Substitutions in a nanobody against a Maritimibacter DUF1801 protein

The target was a DUF1801 domain-containing protein from Maritimibacter: MSMPDPHTEYLARLPADQCAALTALSARIRTRLPRAEACISYAMPAFRVTSSTGKPAIAAGFAAFTRHLGFYPFSGSIVPQLAPRLAKAGFKTSKSGVTFTPGHPLPDWALDDLIRLRLAEIG

The starting nanobody, numbered sequentially along its chain, was: QVQLVESGGGLVQSGDSLRLSCTASGRDFEDLAMGWYRQAPGKRRELVADIATKSLIIYADSVKGRFTISRDNTKDTVYLQMNSLKPEDTAVYYCNAIDYDEMEDYWGKGTQVTVSS

Predicted complex (target, then binder):
């Protein structure tokens, strides 16, 4: 028995601007992770990949909040490496996430670097 | 560091209602995804309801239509309204918070709900 796509239902419940922004982000993540499986992890839409040794791992996830959106590489060691550059580009960061809004989406270099560094951790 | 304090559990009869409360401290409540889980003796802890925002609510199939989760960000509190309680709802109910900034989850100590037939 197949289950509904958990990203679709999650996104459909959001306000229109957040739904559009995260739908676009999801497509940009899928381009970078074409073989990842969509799932829910930590109550957020996420992407599971398989390491070179066959171990499953979450490579990326995103979530909506009342006044912002978040992108999460599922690691406490990646965002700090990029934090100065992200701050110069106008993005608030935490240990594990990057905050953005529908009107100020993450640039390609940020997605590229966040995902690349996480895939390197996963192996 | 997030601390969670549950209240509202107790012993009730089948068909009764209870309202559980969970107050969070130590972080901006608006940034936390909140949920309720339960664990009956000899069973795994299972999701009851989860609320990230007012529009992002998930219920376990077994409680849909009977339980309602809500949150009041001005009081840093999440609620679980449990109506039409059944003996099968007997469990310890745990409040859960997810702090996405740290990618950490936190649990309360739990509150016992016992539903007699």
């Amino acid at each position: 028995m197949s289950m509904p796509d958990p990203h679709t239902e999650y996104l459909a419940r959001l306000p229109a601007d957040q739904c559009a922004a995260l739908t676009a982000l999801s497509a940009r993540i899928r381009t970078r992770l074409p073989r990842a499986e969509a799932c829910i992890s930590y109550a957020m839409p996420a992407f599971r990949v398989t390491s070179s040794t066959g171990k499953p791992a979450i490579a990326a996830g995103f979530a909506a909040f009342t006044r912002h959106l978040g992108f999460y590489p599922f690691s406490g060691s990646i965002v700090p490496q990029l934090a100065p550059r992200l701050a110069k580009a106008g993005f608030k960061t935490s240990k594990s996430g990057v905050t953005f809004t529908p009107g100020h989406p993450l640039p390609d270099w940020a997605l590229d670097d966040l995902i690349r560094l996480r895939l390197a951790e996963i192996g | 560091q997030v601390q969670l304090v549950e209240s509202g559990g107790g012993l009730v009869q089948s068909g009764d209602s209870l309202r559980l409360s969970c107050t969070a401290s130590g972080r901006d409540f608006e940034d936390l995804a909140m949920g309720w889980y339960r664990q009956a003796p000899g069973k795994r802890r299972e999701l009851v309801a989860d609320i990230a925002t007012k529009s992002l609510i998930i219920y376990a199939d077994s409680v849909k239509g009977r339980f309602t989760i809500s949150r009041d960000n001005t009081k840093d509190t999440v609620y679980l309204q449990m109506n039409s309680l059944k003996p099968e709802d007997t469990a310890v109910y745990y409040c859960n918070a997810i702090d996405y900034d740290e990618m950490e989850d936190y649990w309360g100590k739990g509150t016992q709900v016992t539903v007699s037939s």

Every structure and every effect on binding described here was predicted by computation, and none was measured.

The first candidate, M103->S in the binder's CDR3, underperformed the starting design in silico. Methionine had packed against target Y42, M44, Y72 and S96, whereas the serine variant could not be placed reliably on the target. Serine was probably too short and polar for that largely hydrophobic patch. The starting design remained the baseline.

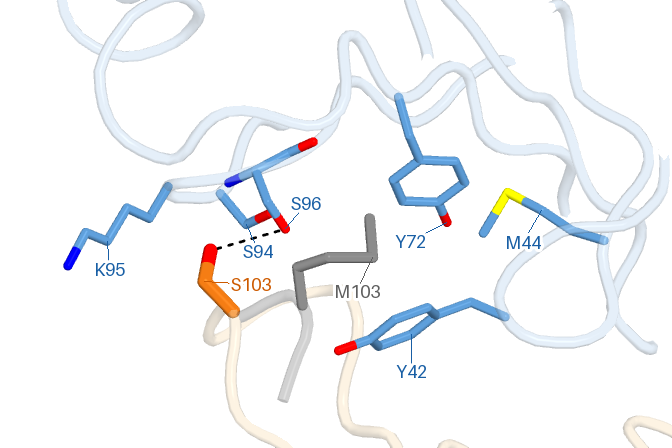
M103->S is shown near target Y42, M44, Y72 and S96, with the old side chain gray, the new one orange and target residues blue. Only one of the repeated predictions is pictured each time, with dashes for its possible hydrogen bonds; the text goes by what most predictions agree on, which may be fewer bonds.

Y100->G + M103->L was predicted to impair binding. Binder Y100, also in CDR3, had hydrogen-bonded to the backbone of target Y42 and lain against Y42, M44, F65 and Y72. No trustworthy complex emerged. Losing the whole tyrosine side chain seemed a likelier cause than the conservative leucine, though this pair could not separate them.

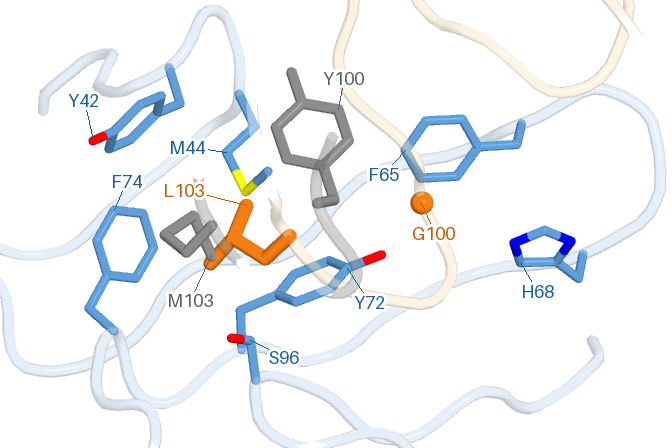
Y100->G + M103->L is shown with target Y42, M44, F65, Y72 and F74.

With Y100->D alone, predicted affinity was lower and the binding mode became uncertain. Aspartate replaced a broad ring with a short, charged group, which would presumably be costly to bury among the target's methionine and aromatic side chains.

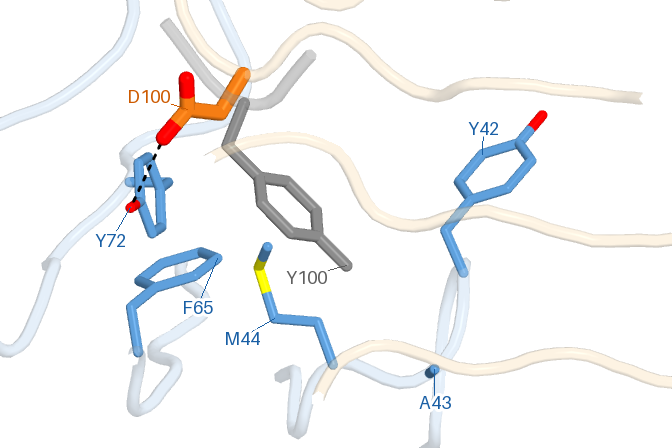
Y100->D is shown with target Y42, M44, F65 and Y72.

The next candidate, I57->D + D101->N, left predicted affinity about the same. In CDR2, binder position 57 traded a backbone hydrogen bond to target R13 for a salt bridge with it. Binder N101 kept the aspartate's contacts with target S94 and S96 and added a hydrogen bond to S94. The new polar contacts may only have repaid the cost of shedding water, and neither substitution was kept.

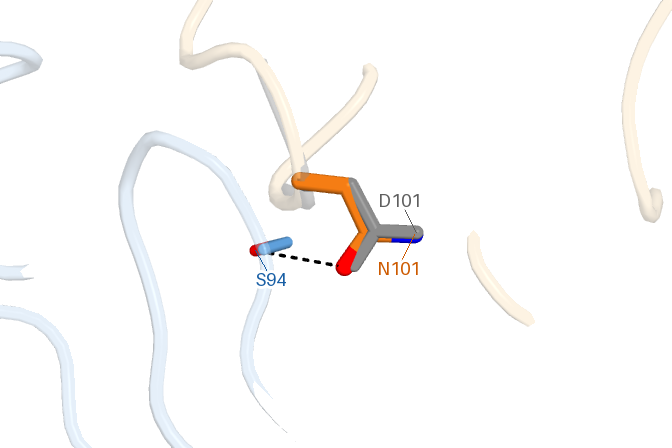
D101->N is shown beside target S94.

I98->T + Y100->K was predicted to be harmful. Both original CDR3 residues had rested on target Y42, and the variant had no dependable placement. A smaller polar residue and a positive charge probably suited this nonpolar surface poorly, but their separate effects were unresolved.

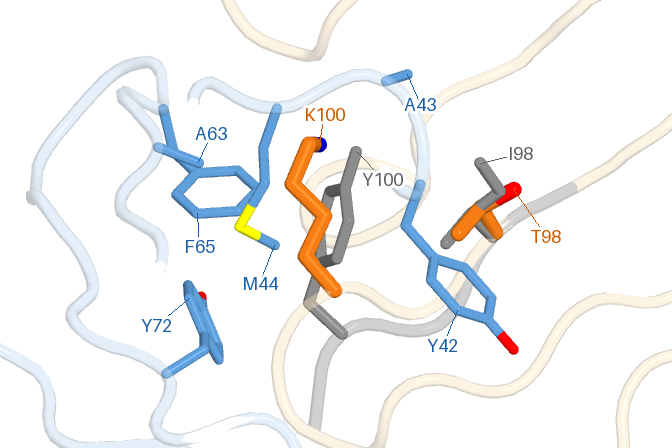
I98->T + Y100->K is overlaid on the earlier design's pose, near target Y42, M44, F65 and Y72.

L56->N + Y100->A underperformed in silico. Binder L56 in CDR2 had packed against target Y10 and L14, so this candidate removed hydrophobic bulk from two parts of the interface at once. The modelled complex was too uncertain to show which loss mattered more.

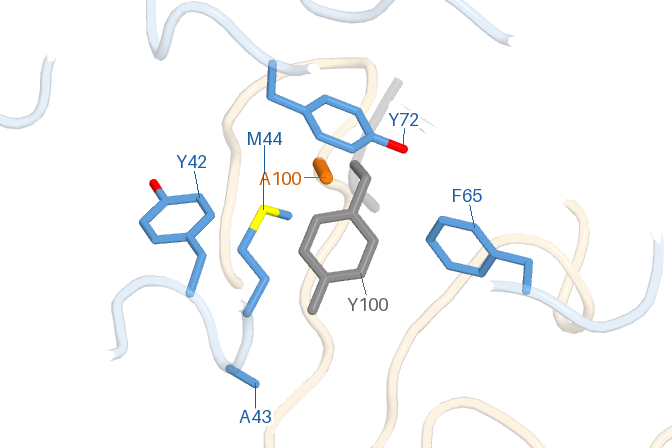
Y100->A is shown with target Y42, M44, F65 and Y72.

For I98->W + M103->K, predicted affinity was far lower. Both original residues had contacted target Y42, and no reliable arrangement was found for their replacements. Tryptophan may have crowded that tyrosine, while lysine would have brought a charge into the hydrophobic site that methionine had filled.

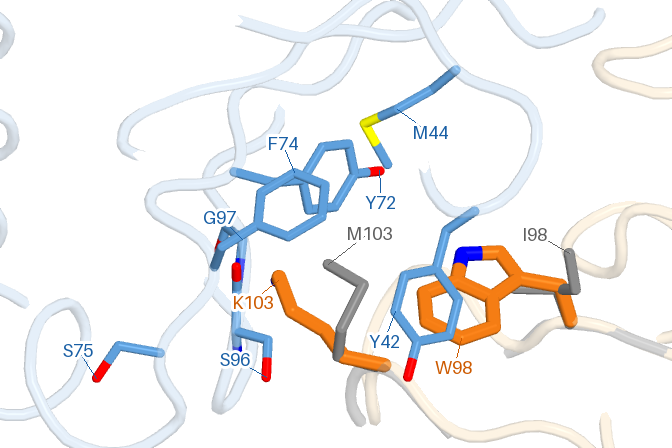
I98->W + M103->K is overlaid on the earlier design's pose, near target Y42, M44, Y72 and F74.

I98->W + Y100->W was predicted to impair binding, and its position on the target was unclear. Keeping an aromatic ring at binder position 100 was not enough in this pairing. Two indoles may have been too bulky around target Y42, and tryptophan also lacks the tyrosine's hydrogen-bonding hydroxyl.

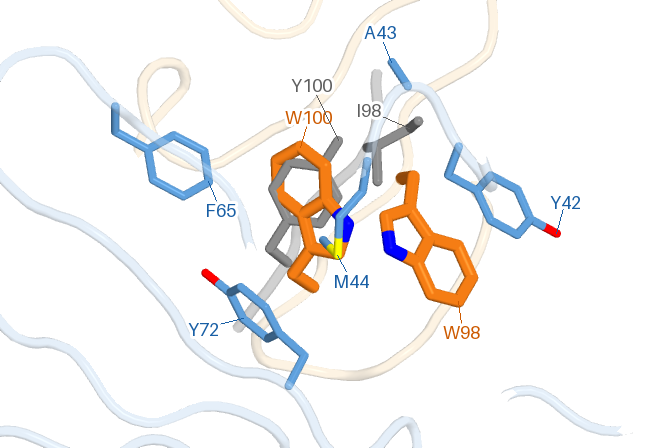
I98->W + Y100->W is shown with target Y42, M44, F65 and Y72.

L56->M was predicted to be harmless, with no clear gain. Methionine lay against target Y10 and L14 just as leucine had, suggesting that this patch accepted either medium-sized hydrophobic side chain. The baseline kept its leucine.

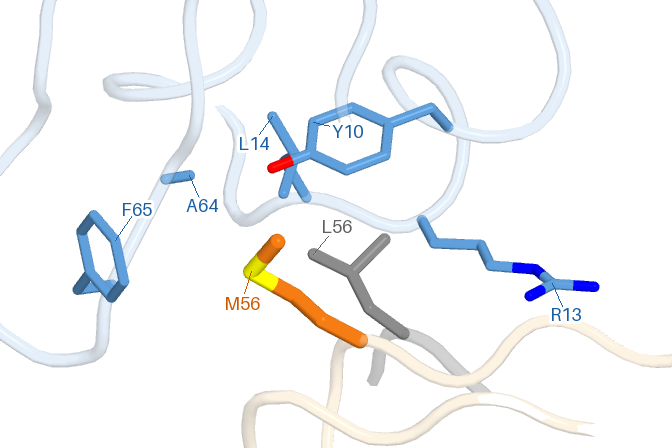
L56->M is shown with target Y10, R13 and L14.

Y100->I lowered predicted affinity and gave no convincing complex. Hydrophobicity alone apparently could not replace tyrosine, since isoleucine offered neither a flat ring for target F65 and Y72 nor a hydroxyl for the backbone of target Y42.

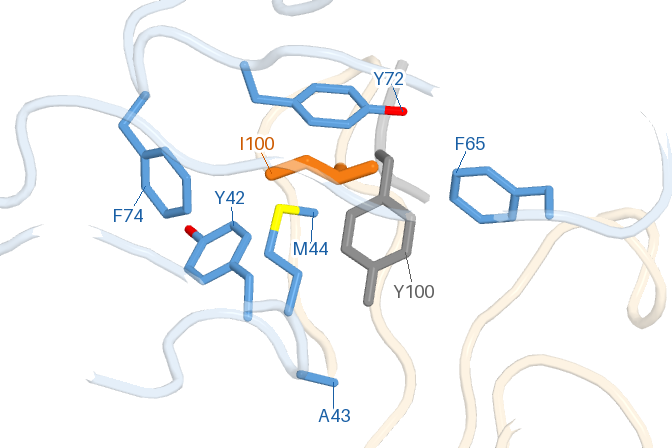
Y100->I is shown with target Y42, M44, F65 and Y72.

The candidate carrying E30->F + M103->T underperformed in silico. Binder E30 in CDR1 had made no consistent target contact, while M103 had been nestled among target Y42, M44, Y72 and S96. The variant's geometry was uncertain, but the earlier serine result pointed to the small, polar threonine as a likely contributor.

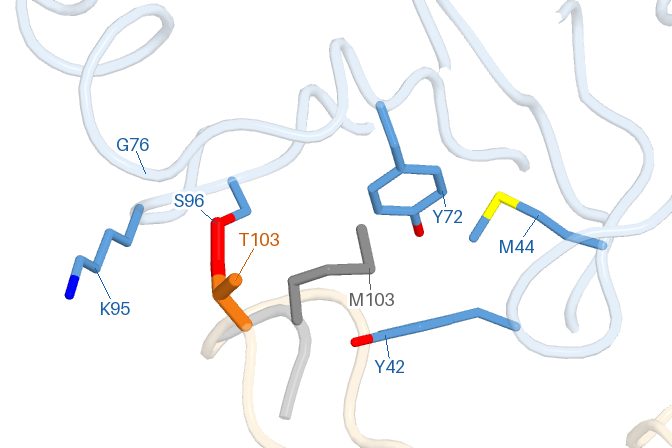
M103->T is shown with target Y42, M44, Y72 and S96.

A33->R in CDR1 was predicted to improve binding greatly. Alanine had made no lasting contact, whereas the longer arginine reached target A43 and packed against it. Binder E30 also gained a salt bridge with target R67, so the benefit may have come partly from better seating of the whole loop. This candidate became the baseline.

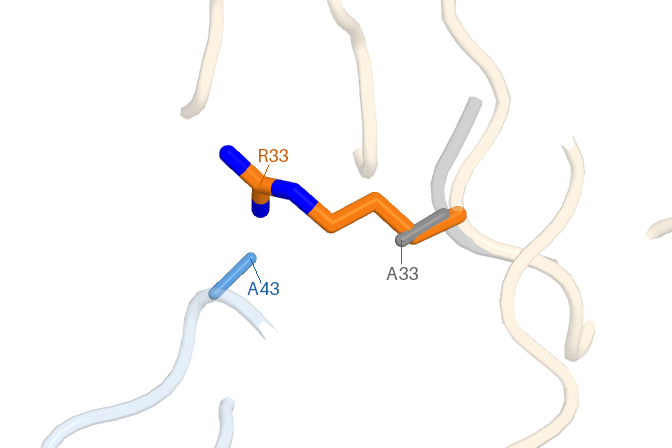
A33->R is shown beside target A43.

T53->N + E104->K had lower predicted affinity than this new baseline. Binder T53 in CDR2 had sat against target F65 and T66, but asparagine only grazed those residues and A64. In CDR3, lysine lost the faint contact that E104 had made with target Y42. Either looser packing or the charge reversal could have been responsible.

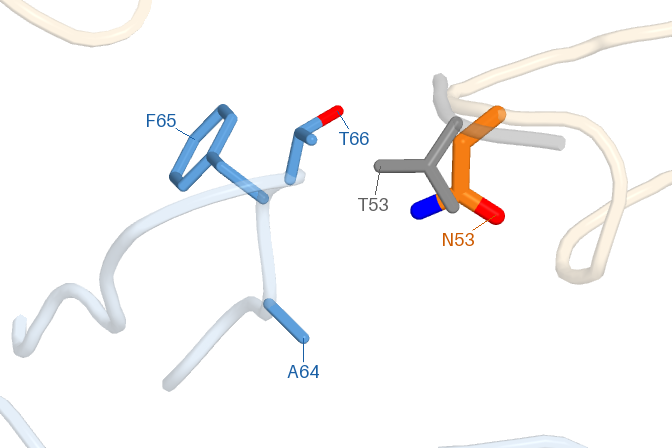
T53->N is shown with target A64, F65 and T66.

E104->P was predicted to be very harmful. Proline brushed target Y42 much as glutamate had, but binder E102 lost its salt bridge with target K95, and binder M103 came away from target Y72. A new hydrogen bond from binder R33 to the backbone of target A43 did not compensate. Proline's constrained backbone probably distorted the neighboring stretch of CDR3.

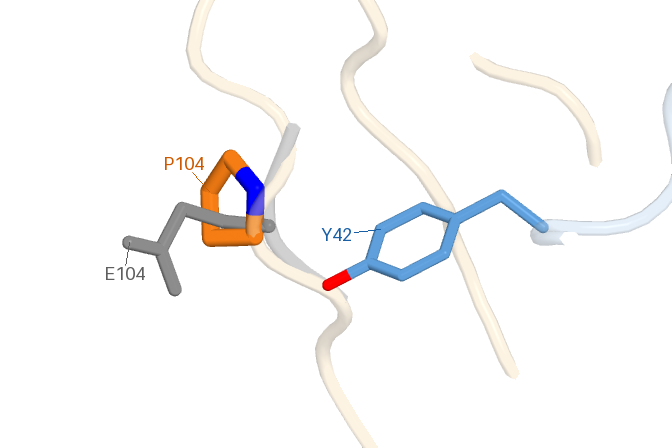
E104->P is shown beside target Y42.

S55->N + M103->L outperformed the baseline in silico, and both substitutions were carried forward. Binder N55 in CDR2 only skimmed target R13 and P15, as serine had. Binder L103 kept the backbone hydrogen bond to target Y42 and the packing with Y42 and F74, but lost M44, Y72 and S96. These contacts did not explain the gain, and neither substitution could be credited alone.

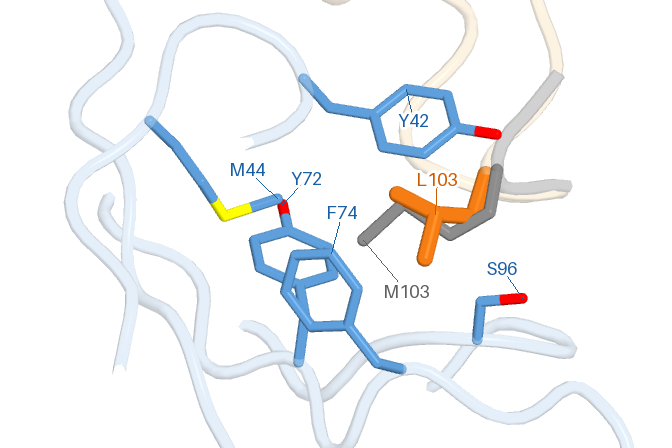
M103->L is shown with target Y42, M44, Y72, F74 and S96.

N55->R was predicted to impair binding, even though arginine packed against target P15 where asparagine had made only glancing contact. Placing a positive charge near target R13 may have cost more than the packing returned.

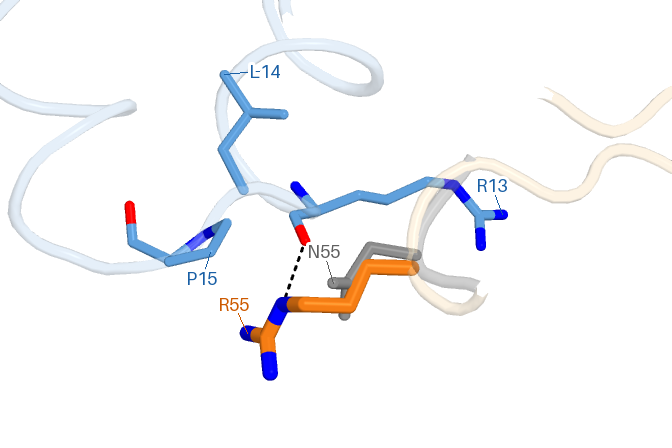
N55->R is shown with target R13, L14 and P15.

With L56->Y + E102->S, predicted affinity was much lower. Binder Y56 lost the leucine's hold on target Y10 and L14, perhaps because the ring did not fit. Binder S102 kept a backbone hydrogen bond to target S96 but gave up both the packing and the salt bridge with K95. The bridge from binder E30 to target R67 also disappeared, so the losses spanned all three loops.

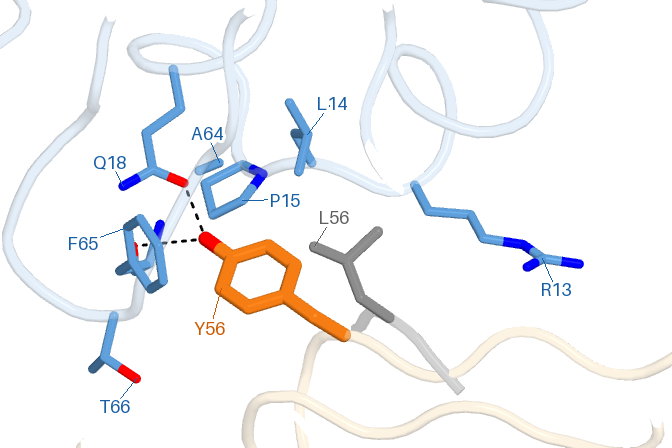
L56->Y is shown with target R13, L14, P15 and F65.

I58->N in CDR2 was predicted to be helpful and joined the baseline. Isoleucine had not engaged the target consistently, whereas asparagine hydrogen-bonded to target R13. Its amide oxygen is a natural acceptor for arginine, which plausibly explained the gain.

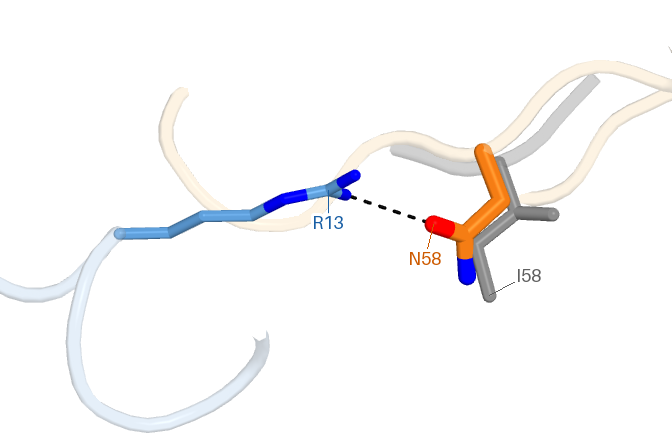
I58->N is shown beside target R13.

A52->L + E102->Y gave higher predicted affinity, and both were kept. Binder L52 in CDR2 reached target F65, which alanine had not. Binder Y102 gave up the salt bridge with target K95 but still lay against that lysine, and made a backbone hydrogen bond to S96. Elsewhere, binder D31 and L103 gained packing with target F65 and Y72 respectively, and binder D101 formed a backbone-to-backbone hydrogen bond with target K95. The pair seemed to tighten the fit broadly, though each substitution's share was unknown.

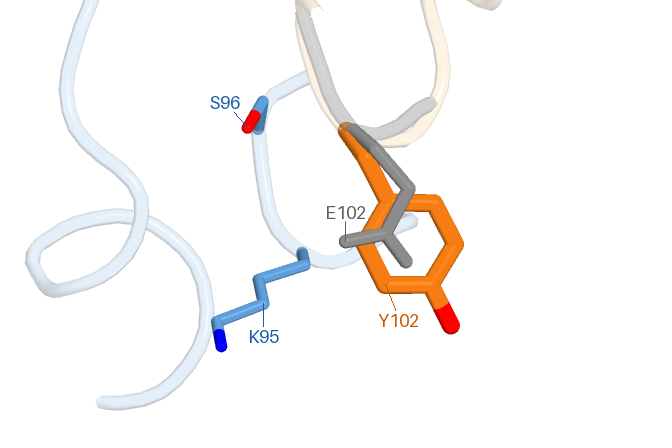
E102->Y is shown with target K95 and S96.

The best design overall carried A33->R + A52->L + S55->N + I58->N + E102->Y + M103->L. It far outperformed the starting nanobody in silico, and its interface was modelled with confidence. Its sequence was: QVQLVESGGGLVQSGDSLRLSCTASGRDFEDLRMGWYRQAPGKRRELVADILTKNLINYADSVKGRFTISRDNTKDTVYLQMNSLKPEDTAVYYCNAIDYDYLEDYWGKGTQVTVSS

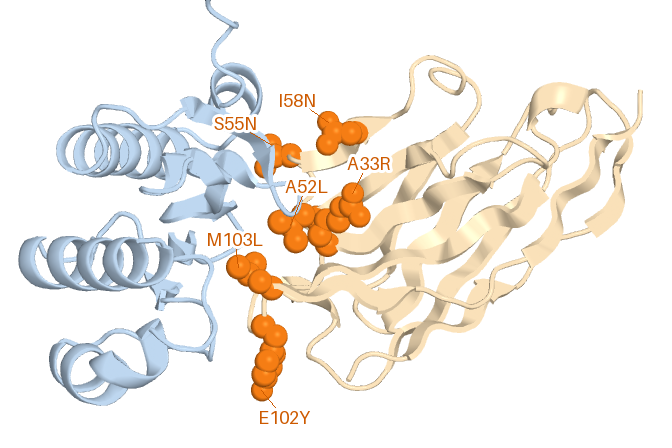
The whole final complex is shown with the target pale blue, the binder pale orange and the side chains that differ from the start as orange spheres.

Taken together, the predictions favored a CDR3 anchored on the target's hydrophobic surface around Y42, M44, F65, Y72 and F74. That meant tyrosine at binder position 100, supplying both a ring and a hydrogen bond, with leucine or methionine at 103 and isoleucine retained at 98. Binder positions 101 and 102 held the target's S94 to S96 loop through backbone hydrogen bonds, with a side chain at 102 long enough to lie against target K95.

Around that core, the predictions favored binder R33 against target A43, leucine or methionine at 56 against target Y10 and L14, and N58 as a partner for target R13. The best design also set binder L52 and T53 against target F65, paired binder E30 with target R67, and hydrogen-bonded the neutral binder N55 to the backbone of target R13.

The predictions disfavored every tested replacement of binder Y100, small polar residues at 103, arginine at 55 and proline at 104. Lysine at 103, tryptophan at 98, tyrosine at 56 and serine at 102 also looked risky, although each was seen only alongside another substitution.